# A minibinder against a YqgF/RNase H-like domain

The most distinctive residue at this site is a loop arginine, which all three helices of the starting minibinder reach. It belongs to the target, a YqgF/RNase H-like domain-containing protein. The structures and binding effects described here, however plausible, are computed rather than measured.

Target: MIRVGIDCGVKTGFAVAEKGVLNRVETLTITKAMEEEKLLHAQDPDLVVRIEDARLRTWFGSADARQAKSGAGVREGVGSVKRDCSIWEQFCIEQGIKYELVHPAANMTKTKSDYFNRITGWIGRTSEHGRDAGMLVHGRLK

Starting design: SERRRRFLDSLPNFLNDFDNARRAGEDVRDVTEEYIEDADKDTDAPSIAFGRLLRRILAALRAA

Backbone model:
């Protein structure tokens, strides 16, 4: 069964696993990732998309003693990613594609290429966005 | 031999992301810099060699 991992953002992490084994790990634009997801859904209507949903983050303030040093750029990035997550959910609903929203705390993100390769079996260096998407779907057999 | 394999294993992944960015009209210098930053996290010979290749690509992109 095909599982698709989506790391929301303008640079969209896109990963595909079959029977828990990754076969695609890449960064795409939102629209290209949606096109690719549609093509995969046509091949396997039972595929499930796993979306890391920044909207589920419970942080509302100053976990931000650490992030406050990052300033307005961090806040803009977070807002844009939340909007992108909304668009991805709406896309799945409109297309009739099965999906799950994943809490950011439940996903292991920002892994280095060597660690990612060790746990997933992927070979070669990858983008961080691609790795984050891969972590959503690696090892899932359902 | 292992040095070449690690280098060769990373190149297709980079080129795929690079081509995706190029076809989308994104700045291909950004994807190149991202892979340089990733390679710089390691000090083994294949990682250094890959980073050197990417820096040559980045310099060529900046000169264009």
């Amino acid at each position: 069964m095909i599982r698709v991992g989506i790391d929301c953002g303008v640079k969209t992490g896109f990963a595909v696993a079959e029977k828990g084994v990754l076969n695609r790990v890449e960064t795409l634009t939102i629209t290209k990732a949606m096109e690719e997801e549609k093509l995969l859904h046509a091949q396997d209507p039972d595929l499930v998309v796993r979306i890391e949903d920044a909207r589920l983050r419970t942080w509302f303030g100053s976990a931000d003693a650490r992030q406050a040093k990052s300033g307005a750029g961090v806040r803009e990035g977070v807002g844009s990613v939340k909007r992108d997550c909304s668009i991805w959910e709406q896309f799945c609903i409109e297309q009739g594609i099965k999906y799950e929203l994943v809490h950011p705390a439940a996903n292991m993100t920002k892994t280095k290429s060597d660690y990612f390769n060790r746990i997933t079996g992927w070979i070669g260096r990858t983008s961080e966005h691609g790795r984050d998407a891969g972590m959503l779907v690696h090892g899932r057999l359902k | 031999s292992e040095r070449r394999r690690r280098f060769l294993d990373s190149l297709p992944n980079f080129l795929n992301d690079f081509d995706n960015a190029r076809r989308a009209g994104e700045d291909v210098r950004d994807v190149t810099e991202e892979y340089i930053e990733d390679a710089d996290k390691d000090t083994d010979a294949p990682s250094i060699a890959f980073g050197r290749l990417l820096r040559r690509i980045l310099a060529a992109l900046r000169a264009a």

That arginine is Arg125. Binder helix 1 follows its loop and the target strand around Thr27, helix 2 and the following loop supply acidic partners, and helix 3 adds Ser47 and Phe50. Each round makes substitutions in the working design, the best so far.

## Helix 1 and the interface rim

Round 1. Should the binder carry D9G/N16R, its predicted affinity rises. In helix 1, Arg16 replaces a hydrogen bond to target Glu26 with packing and a salt bridge, while Gly9 gives up packing on target Ile123. The charge pair is a plausible cause, though neither substitution is tested alone. Both are kept.

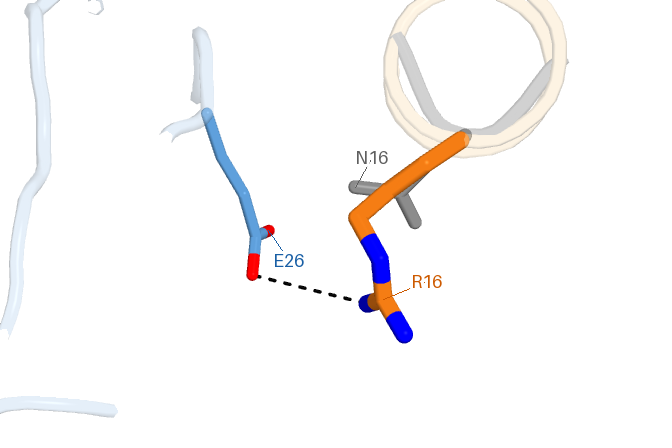
N16R beside target Glu26, with the old side chain gray, the new one orange and the target blue. Each close-up shows one of several predicted models, with close polar atoms joined by dashes; the text follows the consensus of the predictions, so the two can differ.

Round 2. For R6V/D17P, predicted binding is far lower, and no reliable complex emerges. Binder Arg6 had packed on target Asp114, and binder Asp17 had hydrogen-bonded to the backbone of target Thr27. Proline cannot make that bond and may also distort helix 1.

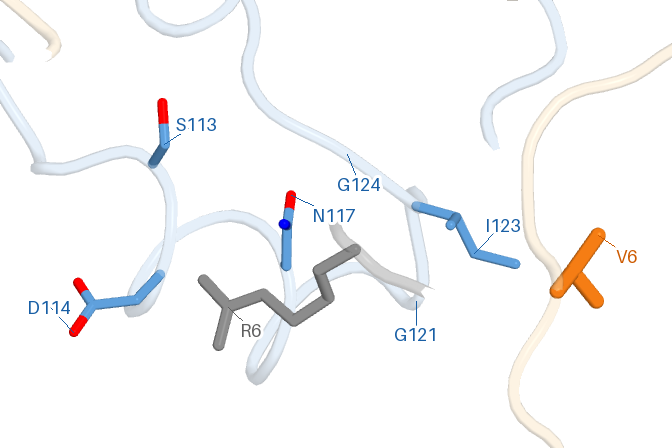
R6V, laid onto the earlier pose, near target Asp114, Asn117 and Ile123.

Round 3. The computed effect of G9A/E34A on binding is favorable. Binder Ala9 packs on target Ile123, which glycine only grazed, while Ala34 in helix 2 gives up a salt bridge to target Lys11. Extra packing and alanine's preference for helices may outweigh that loss. Both enter the working design.

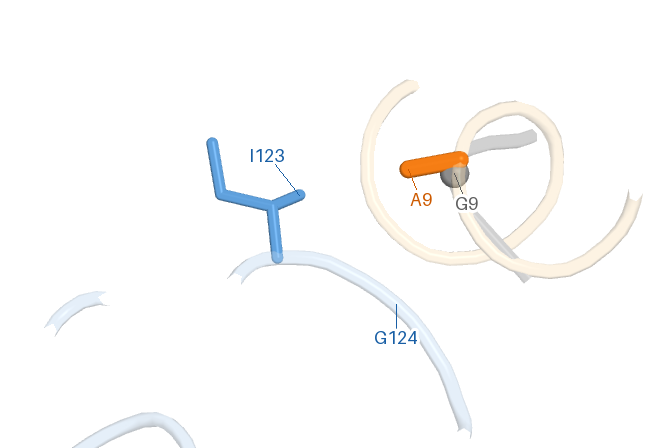
G9A beside target Ile123 and Gly124.

Round 4. E26K/K41H is likely a major setback, with no dependable binding mode predicted. The binder's own Glu26, in a loop, had rested on target Thr29, and its Lys41 in helix 2 had paired with target Glu128. Histidine, mostly neutral, would replace that charge poorly.

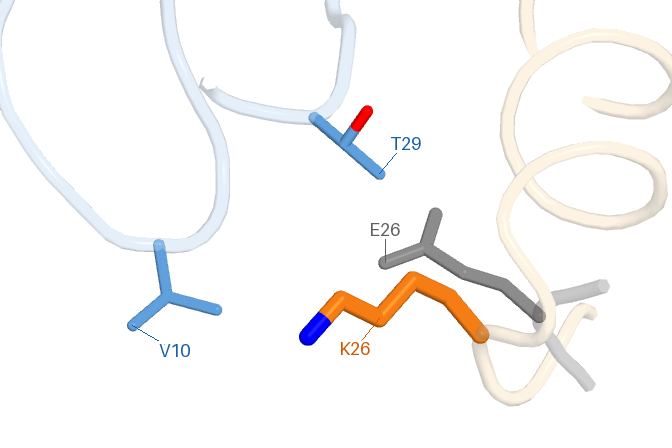
E26K near target Val10 and Thr29.

## Along the target's loop and strand

Round 5. Should the binder carry R6H/Y35Q, its affinity is expected to fall. Binder His6 gains a hydrogen bond to target Asn117. In helix 2, however, Tyr35 had covered target Arg125, Thr126 and Ser127 and bonded to the Ser127 backbone, whereas glutamine hardly reaches the loop. Losing the ring probably costs more than histidine returns.

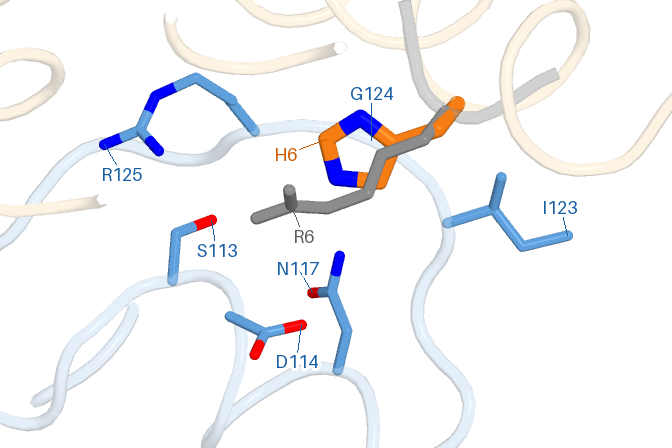
R6H near target Asp114, Asn117 and Gly124.

Round 6. For R5A/N20H, modelled binding is much lower, and the binder's placement becomes uncertain. Its Arg5 had only brushed target Ile123, but its Asn20 had hydrogen-bonded to target Glu26 and the Thr27 backbone while packing on Leu28. A bulkier imidazole may not fit where that small amide does.

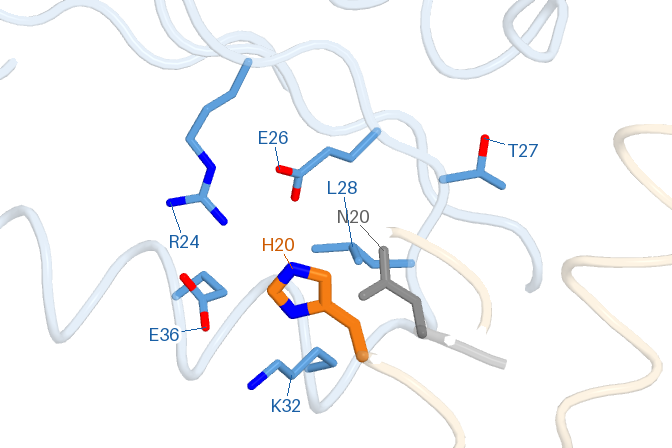
N20H against target Glu26, Thr27 and Leu28.

Round 7. The predicted effect of N13I/A24D is severely detrimental, leaving no trustworthy arrangement of the chains. In helix 1, Ala24 was peripheral, whereas Asn13 had hydrogen-bonded to the target backbone at Ile123 and Arg125. Isoleucine's side chain cannot satisfy those groups, making it the likelier culprit.

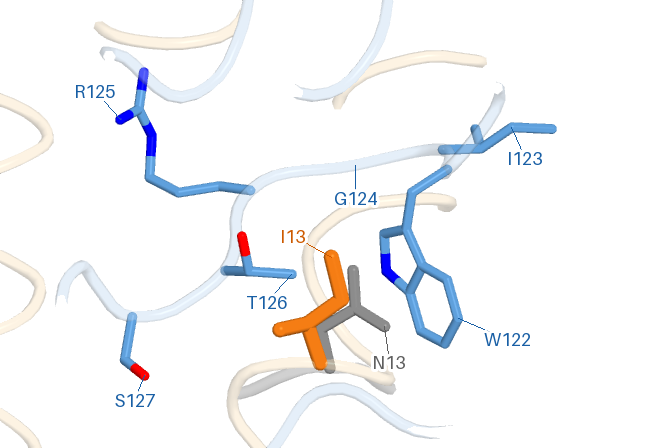
N13I, laid onto the earlier pose, beside the target loop from Trp122 to Ser127.

Round 8. A9E/N13D is likely a large step back, and the prediction fails to settle on a complex. Binder Ala9 and Asn13 had both met target Ile123. Aspartate keeps asparagine's shape but loses its hydrogen-bond donor, and glutamate puts another charge by a hydrophobic side chain; either could hurt.

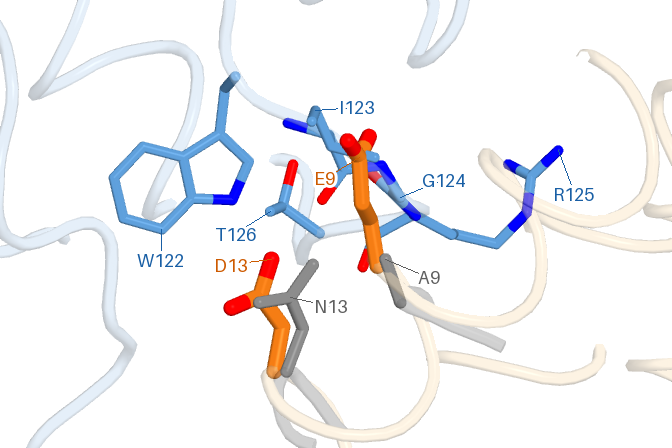
N13D and A9E, laid onto the earlier pose, near target Trp122, Ile123 and Arg125.

Round 9. Should the binder carry A9L/S10D/D30E, its computed affinity drops. Binder Asp10 and Glu30 gain salt bridges to target Arg125 and Lys11, respectively. Yet serine's bond to the Arg125 backbone disappears, and binder Leu9 only skims target Ile123, where alanine packed. Binder Asn20 and Tyr35 also lose contacts, suggesting that the new charge pairs cannot offset a poorer fit.

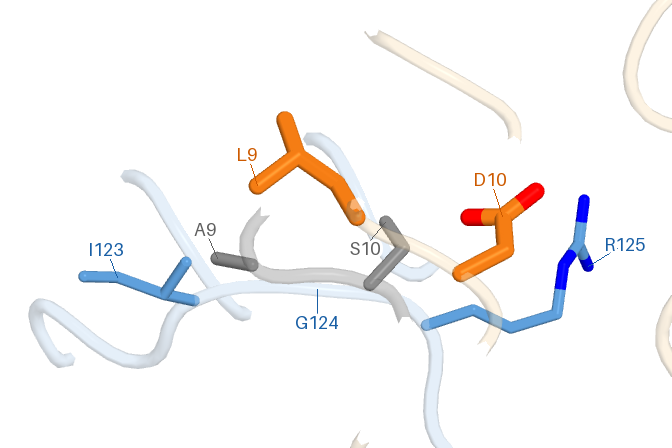
S10D and A9L beside target Ile123, Gly124 and Arg125.

Round 10. For D17Q/Y35N/D38Y, predicted binding is far lower, with no credible docking. Binder Asp38 in helix 2 had formed salt bridges with target Arg125 and Arg131, which tyrosine cannot do. The binder also loses the Tyr35 ring and alters Asp17 opposite target Thr27, so the blame cannot be apportioned.

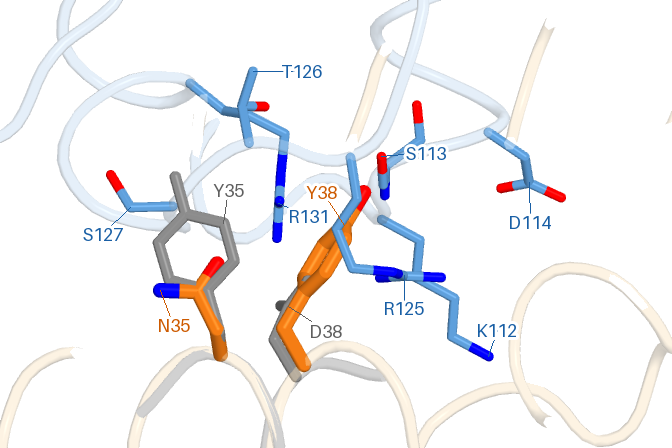
D38Y and Y35N, laid onto the earlier pose, near target Arg125, Ser127 and Arg131.

Round 11. The modelled effect of D17N/N20M is strongly detrimental, and the interface is left undefined. Both original binder residues had hydrogen-bonded to the backbone of target Thr27. Asparagine might preserve such a bond, but methionine is ill suited to it, which could release helix 1 from the strand.

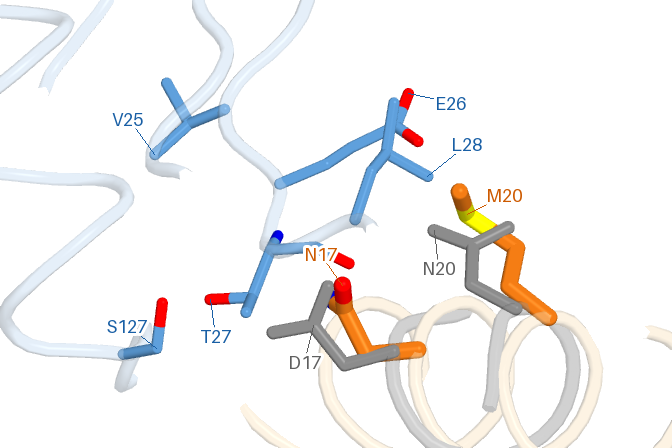
D17N and N20M, laid onto the earlier pose, along target Val25 to Leu28.

Round 12. R16V/E26H is predicted to be a serious setback. Binder Val16 still packs on target Glu26, and binder His26 on target Thr29, so the contacts do not explain the loss. Removing a positive charge near the target's glutamate may contribute.

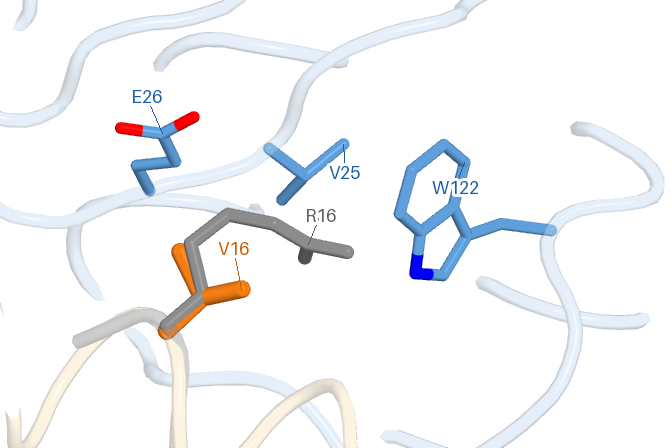
R16V near target Val25, Glu26 and Trp122.

## Around target Arg125

Round 13. Should the binder carry R16W/F50L, its predicted affinity falls steeply, and no convincing complex remains. Binder Arg16 had lain against target Glu26, and Phe50 in helix 3 against target Arg125. The pair removes both a complementary charge and an aromatic face suited to arginine, and either may matter.

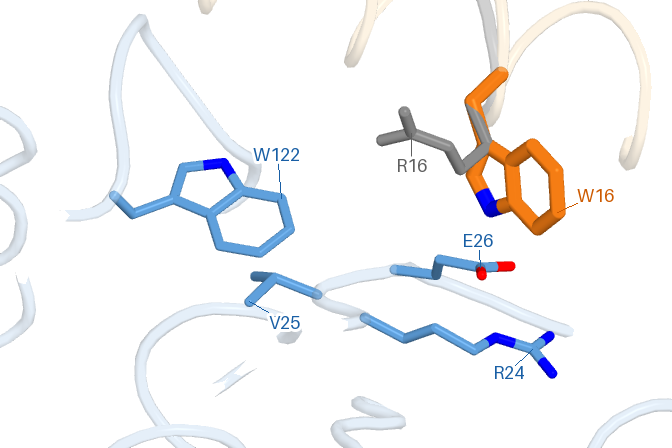
R16W, laid onto the earlier pose, near target Arg24, Glu26 and Trp122.

Round 14. For N20S/D42L, computed binding is much lower, and the binder cannot be placed reliably. Its loop residue Asp42 had formed a salt bridge with target Arg125, which leucine cannot replace. Serine may also be too short to reproduce binder Asn20's bonds to the target strand.

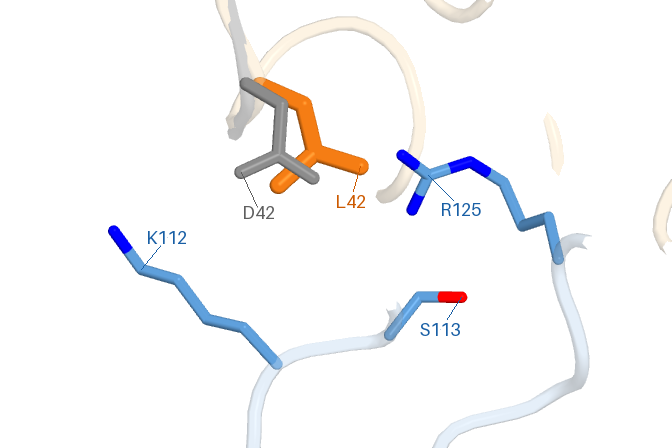
D42L, laid onto the earlier pose, near target Lys112, Ser113 and Arg125.

Round 15. The predicted effect of R6Q/A39D is highly unfavorable, leaving the binding mode unresolved. Binder Arg6 had made only glancing contact, but Ala39 in helix 2 had packed on target Arg125. An aspartate there looks attractive, yet it may lack room and crowd the charges of binder Asp38 and Asp42.

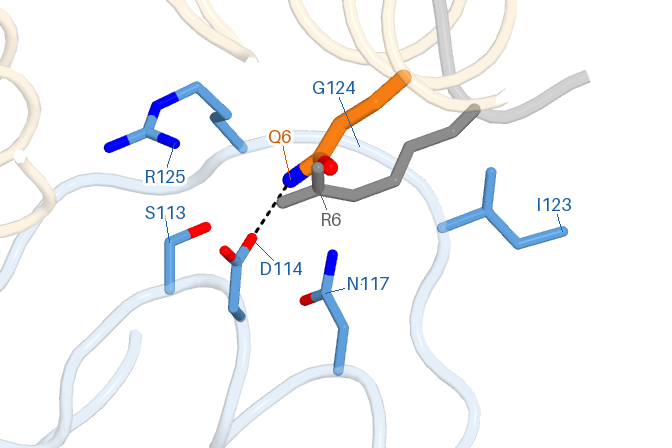
R6Q near target Asp114, Asn117 and Gly124.

Round 16. Y35W/E37A/P46V is likely an improvement in predicted binding. Binder Trp35 covers target Arg125, Thr126 and Ser127 as tyrosine did, without the bond to the Ser127 backbone, suggesting that the ring matters more than the hydroxyl. Binder positions 37 and 46 make no lasting target contact before or after, though alanine and the removal of proline could steady helices 2 and 3. All three are kept, with the credit undivided.

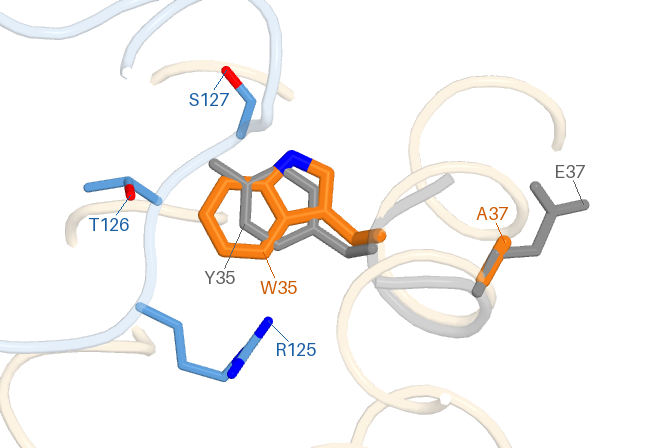
Y35W and E37A with target Arg125, Thr126 and Ser127.

Round 17. Should the binder carry A9G/A34E, its modelled affinity rises. Binder Glu34 regains the salt bridge to target Lys11, Gly9 eases off target Ile123, and binder Asn13 adds a hydrogen bond to target Trp122. Both substitutions are kept. They reverse round 3, which was also favorable, so the preference may depend on the residues introduced in round 16; the contacts do not settle why.

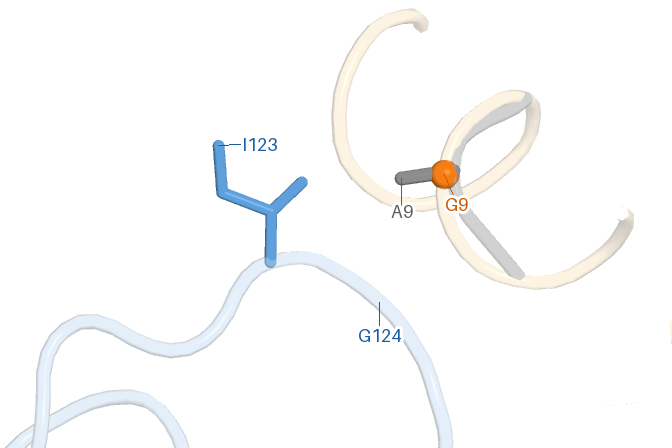
A9G beside target Ile123 and Gly124.

## The whole interface

The design from round 17 is the best overall, with far better predicted binding than the start, from which it differs by D9G/N16R/Y35W/E37A/P46V.

Final design: SERRRRFLGSLPNFLRDFDNARRAGEDVRDVTEEWIADADKDTDAVSIAFGRLLRRILAALRAA

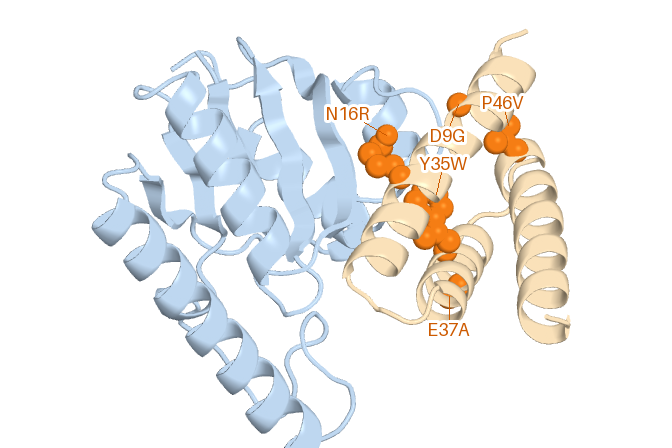
The final complex, with the target pale blue, the binder pale orange and the side chains that differ from the start as orange spheres.

The predictions favor a binder that surrounds target Arg125, with acids at binder positions 38 and 42, aromatic rings at 35 and 50, serine at 47 and a small residue at 39. Along helix 1 they favor short polar side chains that bond to the target's backbone: Ser10 and Asn13 for the loop, Asp17 and Asn20 for the strand. At the rim they lean toward complementary charges, with binder Arg16, Glu34 and Lys41 facing target Glu26, Lys11 and Glu128, although alanine can also serve at 34. Binder position 9 does best as glycine or alanine.

Because the substitutions come in groups, these individual preferences remain inferences. Together, the predictions argue against proline within helix 1, replacing the asparagines at 13 and 20, stripping rings or acids from around target Arg125, and adding further acids there at the expense of a backbone hydrogen bond or close packing.